# Substitutions in a helical minibinder against a DUF551 domain-containing protein

A tyrosine stands in a loop of this DUF551 domain-containing protein, directly after an aspartate and a glutamate. It marks the site considered here for a helical minibinder of 77 residues. Every structure and every statement about binding below is computed, not measured.

Target sequence, possibly one domain of the protein: MINRIKLEHILEYARQQRHIGQHCKIPPGDMVEIMEIAMRKAGNSPVTPDGWISCSERMPEKYDFDIWVFSPSRGVLDGLQWDGSMFTDDEYQFVIHDATHWMRKVYPAAPQQDGE

Starting binder: SKEIEAIVETLDEKLFERFARRLKRQLKGKGPKAAAVLENIITVGKDAKEAKSAKLRRIAKRILRKLMQRGQRMANQ

Predicted structure:
Amino acid sequence: MINRIKLEHILEYARQQRHIGQHCKIPPGDMVEIMEIAMRKAGNSPVTPDGWISCSERMPEKYDFDIWVFSPSRGVLDGLQWDGSMFTDDEYQFVIHDATHWMRKVYPAAPQQDGE
Amino acid sequence: SKEIEAIVETLDEKLFERFARRLKRQLKGKGPKAAAVLENIITVGKDAKEAKSAKLRRIAKRILRKLMQRGQRMANQ
């Protein structure tokens, strides 16, 4: 497992190799671990293997409707947002008190158009 | 309503406070749902004013408009 001290050494090595114009030789195991850390950070969340984020770990941004919310009593719910104190809809008529997880929705990319 | 739209568009503190005071008087004694709507109006209005991005402010304003309209309908019943 890569710790902070090892990451600092790898970073300094890479910086020096870049300065002198040389390729870096980094063991494949270390490269994979570094890339996994970077991918988690780019994903902007410490997600579970199935993509759900525990509400005990962190909450979504306020007023973000692009989330799925999981309630043990009601299942997977759409149309809700976190307002800082509760999960509710955009009219505050439906409030969920037992949400345990949430995840960001993934939307398909728009069709690409040729030409430029 | 023109008043609600003006408040949502400008987030003017004086207009908002006047609306909230009037609504509080009109909803007095109308039960816990009315009290909750007023609390939600105040919370969302603050979030709209303090929003750090244009996207967040736009969404908060949309929610605020719906809540203010609901509160006014409850007051008129």

Each variant is compared with the reference, meaning the best design up to that point. Substitutions are always in the binder.

## I59R

I59 lies on helix 4, and its contacts are unknown because the starting design cannot be placed reliably on the target. With arginine here, predicted affinity increases, and I59R is kept.

R59 forms salt bridges with target E61 and D64 and rests against Y63 and D64. Pairing with these acids probably helps settle the binder, despite the nearby positive charge of target R104.

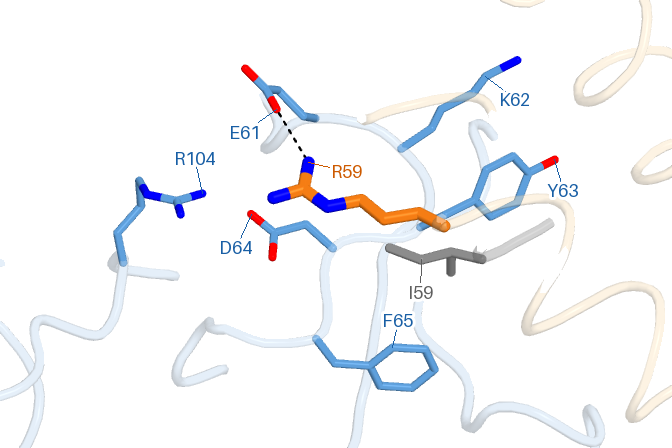
I59R, with the old side chain in gray, the new one in orange and target residues, including E61, Y63, D64 and R104, in blue. Each close-up shows one of several predicted models, with close polar atoms joined by dashes; the text counts only contacts that most of the models share.

## T43K

T43, on helix 3, has no consistent partner on the target. Lysine increases predicted affinity and joins the reference.

K43 makes a salt bridge with target D83 and a hydrogen bond to S85. The longer, charged side chain apparently spans a gap that threonine cannot.

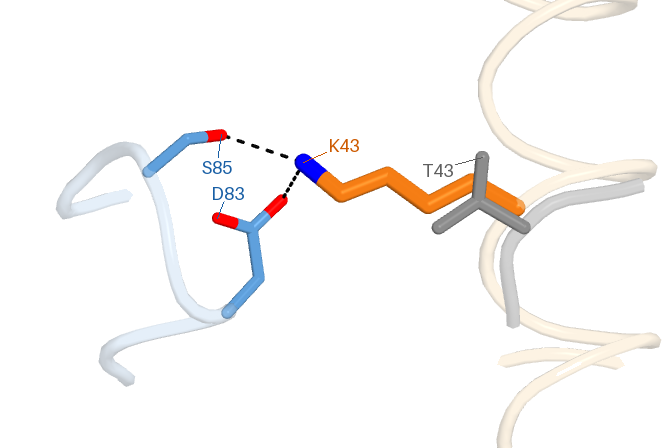
T43K beside target D83 and S85.

## A36F

A36, also on helix 3, likewise makes no lasting contact. Phenylalanine brings a large increase in predicted affinity and is carried forward.

The ring lies against target M86, Y92 and V95. It likely buries a hydrophobic patch that alanine's methyl group leaves uncovered.

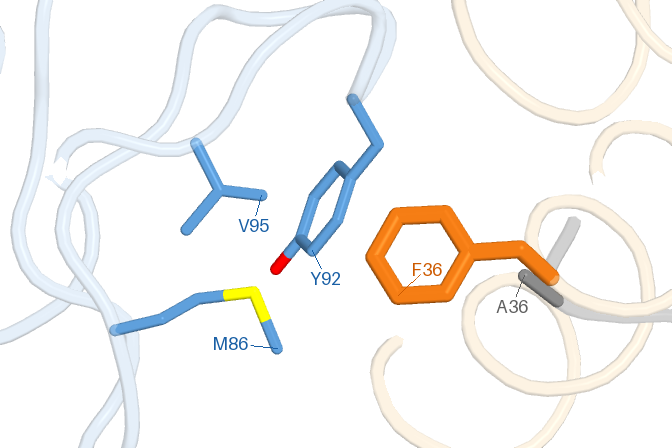
A36F with target M86, Y92 and V95.

## N40M

One turn along helix 3, N40 rests on target Y92. Predicted affinity is essentially unchanged with methionine, so the reference stands.

M40 touches the same tyrosine, while binder F36 loses target V95. Any benefit of the more hydrophobic side chain may be offset by that loss.

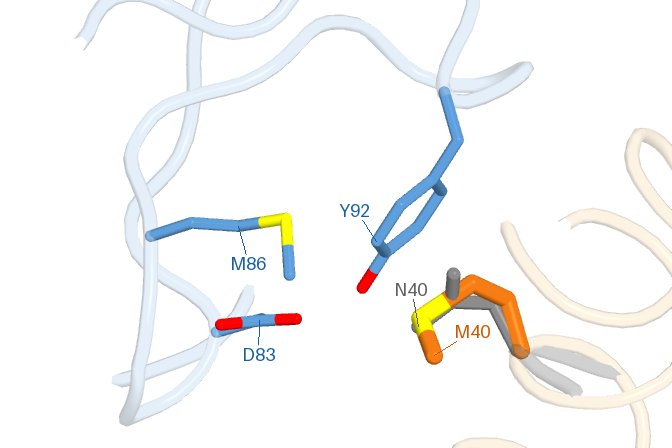
N40M near target D83, M86 and Y92.

## N40D/R62K

This variant changes N40, against target Y92, together with R62 on helix 4, which only grazes target F65 and D90. Predicted affinity decreases sharply, and neither substitution is kept.

D40 still meets Y92 and K62 of the binder has no regular partner, but F36 loses its whole patch of target M86, Y92 and V95. A carboxylate may be poorly tolerated between that patch and target D83, although the two substitutions are not tested separately.

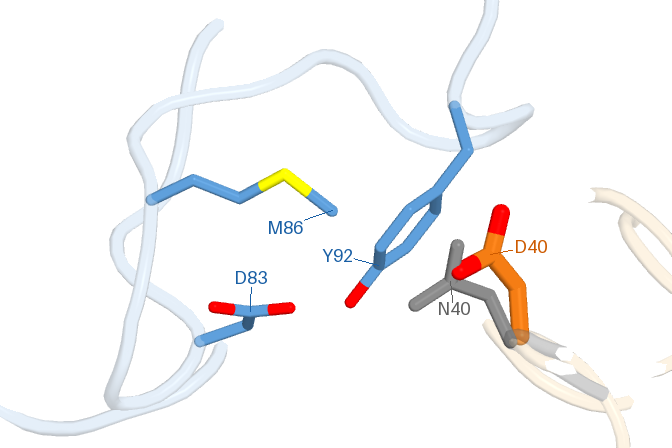
N40D near target D83, M86 and Y92.

## R62N/L67M

Both positions are on helix 4, where R62 brushes target F65 and D90 and L67 lies against target E91 and Y92. There is no appreciable change in predicted affinity, and the reference stays.

N62 makes no steady contact and M67 keeps leucine's partners, while binder K66 loses target E91. The simplest reading is that position 62 is peripheral and flexible methionine can stand in for leucine.

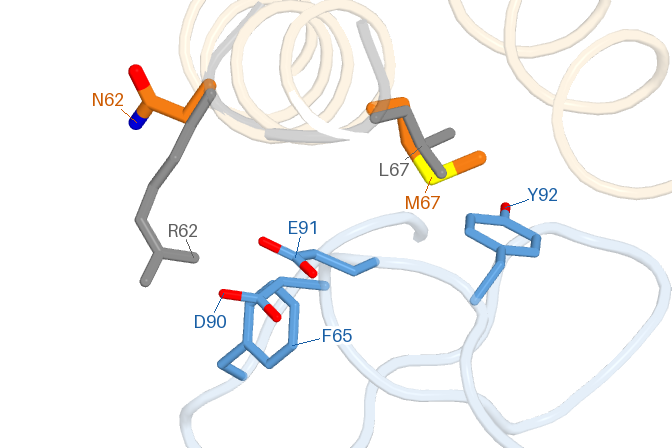
R62N/L67M with target F65, D90, E91 and Y92.

## R70Y

R70, on helix 4, hydrogen-bonds to the backbone of target E91 and Y92 and touches Q93. Tyrosine decreases predicted affinity, so arginine remains.

Y70 contacts target E91 and Q93 and hydrogen-bonds to Q93, but the backbone bonds disappear, as does the contact of binder K66 with E91. Arginine's several hydrogen-bond donors seem better suited to this loop's backbone.

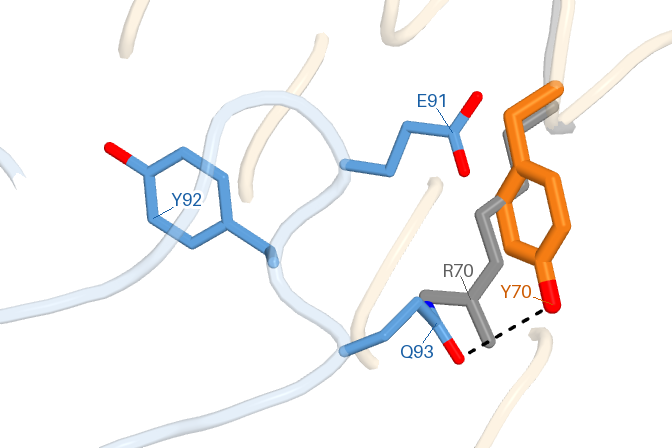
R70Y alongside target E91, Y92 and Q93.

## D47V/K66N

On helix 3, D47 forms a salt bridge with target K62 and both touches and hydrogen-bonds to Y63. On helix 4, K66 lies along target D90 and E91, forming a salt bridge with D90. Predicted affinity decreases when both are replaced, and the pair is dropped.

V47 retains only packing against Y63, and N66 touches D90 with a hydrogen bond in place of the salt bridge. Binder K43 also loses its bond to target S85, and binder V44 its contact with Y63. Removing the charge pairs is the likely cost, though it cannot be divided between them.

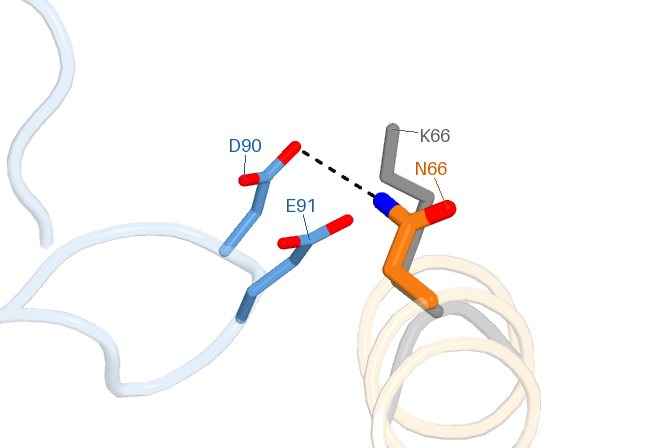
K66N beside target D90 and E91.

## F36M

F36 covers target M86, Y92 and V95 in the reference. With methionine in its place, predicted affinity decreases, and the substitution is not kept.

M36 reaches only Y92, and binder K66 slips off target E91. Hydrophobicity alone appears insufficient without the breadth of a ring.

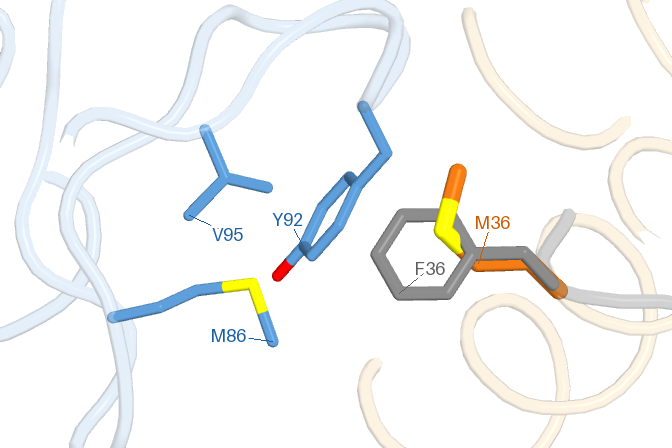
F36M with target M86, Y92 and V95.

## R59A

R59 pairs with target E61 and D64 and leans on Y63. Shortening it to alanine decreases predicted affinity, so R59 stays.

A59 still touches Y63, but the salt bridges are gone and binder L56 loses that tyrosine. This supports the idea that the charge pairs outweigh any repulsion from target R104.

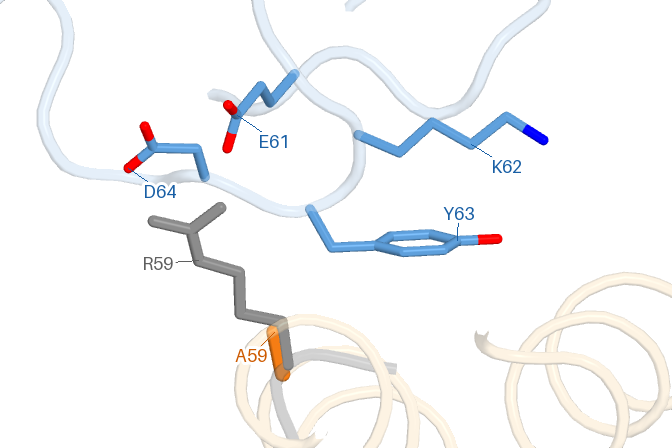
R59A with target E61, K62, Y63 and D64.

## L67Y

L67 sits against target E91 and Y92. Tyrosine here produces a large decrease in predicted affinity and is discarded.

The binder no longer has a reliable placement, so there are no new contacts to interpret. Since methionine seems tolerated, the rigid ring may simply be too bulky.

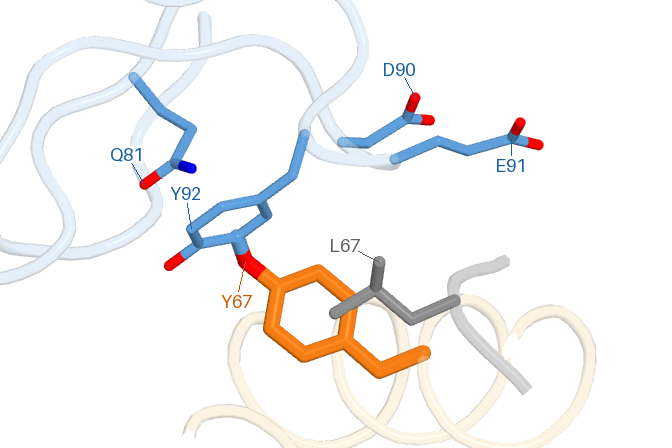
L67Y near target Q81, D90, E91 and Y92.

## F36I

Isoleucine now replaces the ring that spans target M86, Y92 and V95. Predicted affinity decreases, and the reference keeps F36.

I36 only just reaches Y92. On helix 4, K66 loses its salt bridge to target D90 and its contact with E91, and R70 loses its bond to the Y92 backbone. A short, branched side chain probably cannot cover the patch, and the effect seems to spread across the interface.

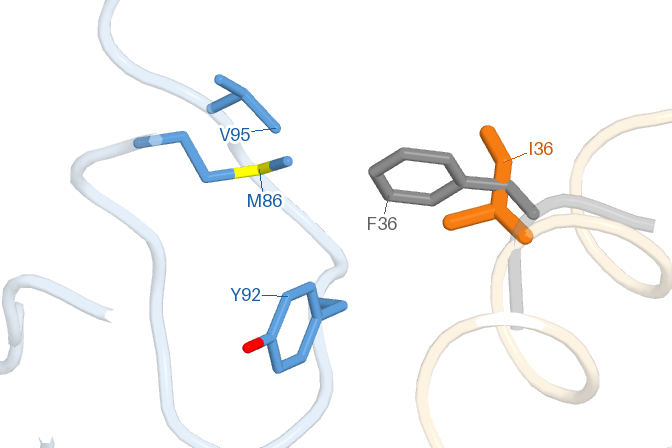
F36I with target M86, Y92 and V95.

## N40M/I63V

N40 touches target Y92, while I63 on helix 4 contacts target Y63, F65 and Q81. Together the substitutions increase predicted affinity, and both enter the reference.

M40 stays on Y92, and binder V63 keeps Y63 and F65 but not Q81. Elsewhere, binder F36 loses target V95, L56 loses target Y63, and K66 loses its salt bridge to target D90. These contacts do not explain the gain. Because N40M alone is neutral, I63V is implicated, by itself or with M40, perhaps because valine fits more easily.

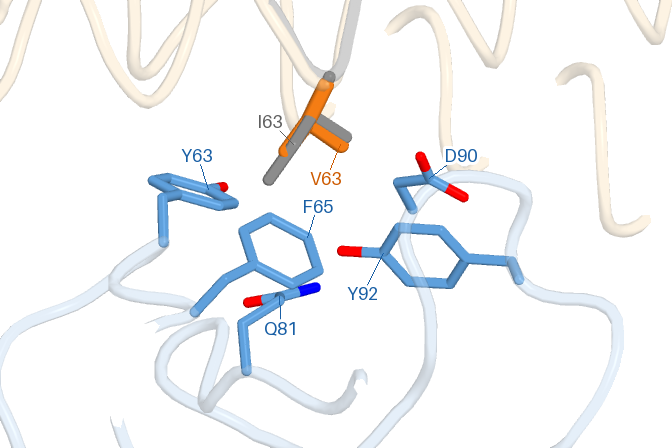
I63V among target Y63, F65, Q81, D90 and Y92.

## A6E/M40N

A6, on helix 1, has no persistent target contact, and M40 rests on target Y92. Predicted affinity holds about level, leaving A6 and M40 in the reference.

E6 finds no partner, N40 touches Y92, and binder F36 regains target V95. Methionine and asparagine again look interchangeable, which points to V63 as the source of the preceding gain.

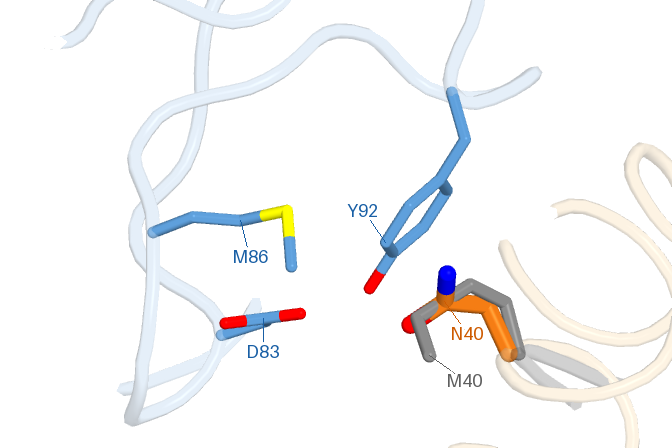
M40N near target D83, M86 and Y92.

## L67F

Phenylalanine takes the place of the leucine lying against target E91 and Y92. Predicted affinity decreases steeply, so L67 is retained.

F67 touches only Y92. Binder K66 recovers its salt bridge to target D90, but binder F36, K43 and V44 lose target M86, S85 and Y92, respectively. Both aromatic substitutions at this position fare badly, suggesting that the ring itself, with or without a hydroxyl, disturbs the fit.

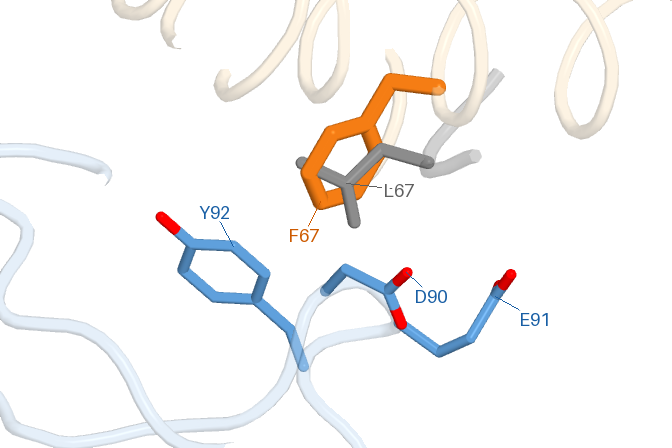
L67F beside target D90, E91 and Y92.

## R59W/R70N

R59 forms salt bridges with target E61 and D64, while R70 bonds to the backbone of target E91 and Y92 and touches E91 and Q93. Replacing both decreases predicted affinity greatly, and the reference is unchanged.

W59 lies against E61, Y63 and D64 without pairing charges, and N70 keeps only the backbone bond to E91. Each position also suffers when changed alone to another residue, so both losses plausibly contribute.

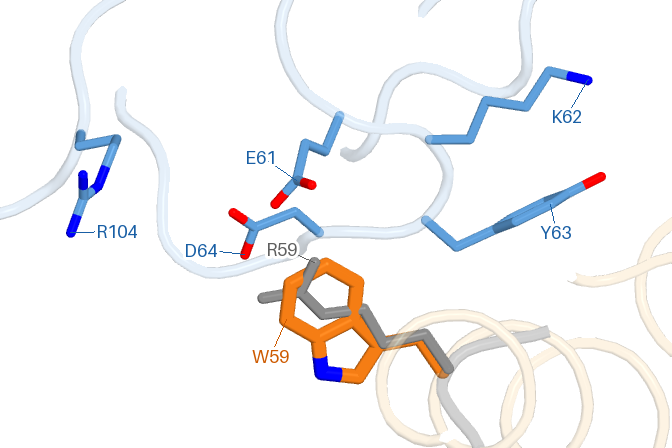
R59W with target E61, K62, Y63, D64 and R104.

## The final design and what the target favors

The best design is the N40M/I63V variant, which carries A36F/N40M/T43K/I59R/I63V relative to the start. Its predicted affinity is far higher than the starting binder's, and its interface is modelled with confidence.

Final binder: SKEIEAIVETLDEKLFERFARRLKRQLKGKGPKAAFVLEMIIKVGKDAKEAKSAKLRRRAKRVLRKLMQRGQRMANQ

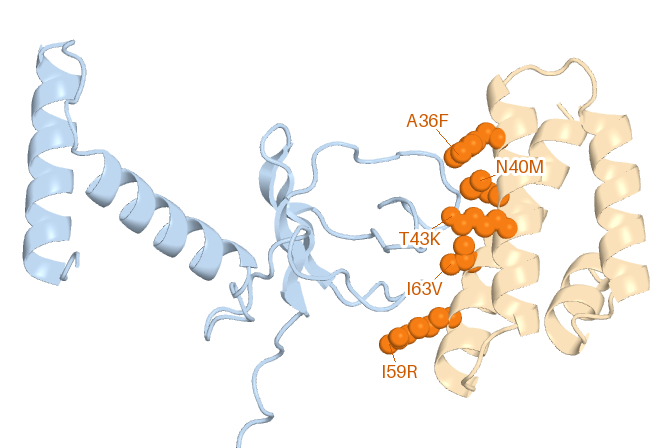
The final complex, with the target in pale blue, the binder in pale orange and side chains that differ from the start as orange spheres.

The predictions favor a binder whose helices 3 and 4 lay hydrophobic side chains against target Y92 and Y63. Position 36 does best with phenylalanine, covering target M86 and Y92. Position 67 suits leucine and apparently accepts methionine, while position 63 seems to prefer valine to isoleucine. Binder V44 and A60 add packing, though neither is varied, and position 40 takes methionine or asparagine.

Around this center, the models favor complementary polar groups: binder R59 against target E61 and D64, K43 against D83 and S85, and R70 on the backbone of E91 and Y92. Binder D47, paired with target K62, and K66, beside target D90, are best retained, although they are only tested together. Binder R73 adds an untested salt bridge to target E91.

The predictions argue against aromatic rings at 67, smaller or nonaromatic side chains at 36, and uncharged replacements for the arginines at 59 and 70. An acid at 40 is probably also worth avoiding.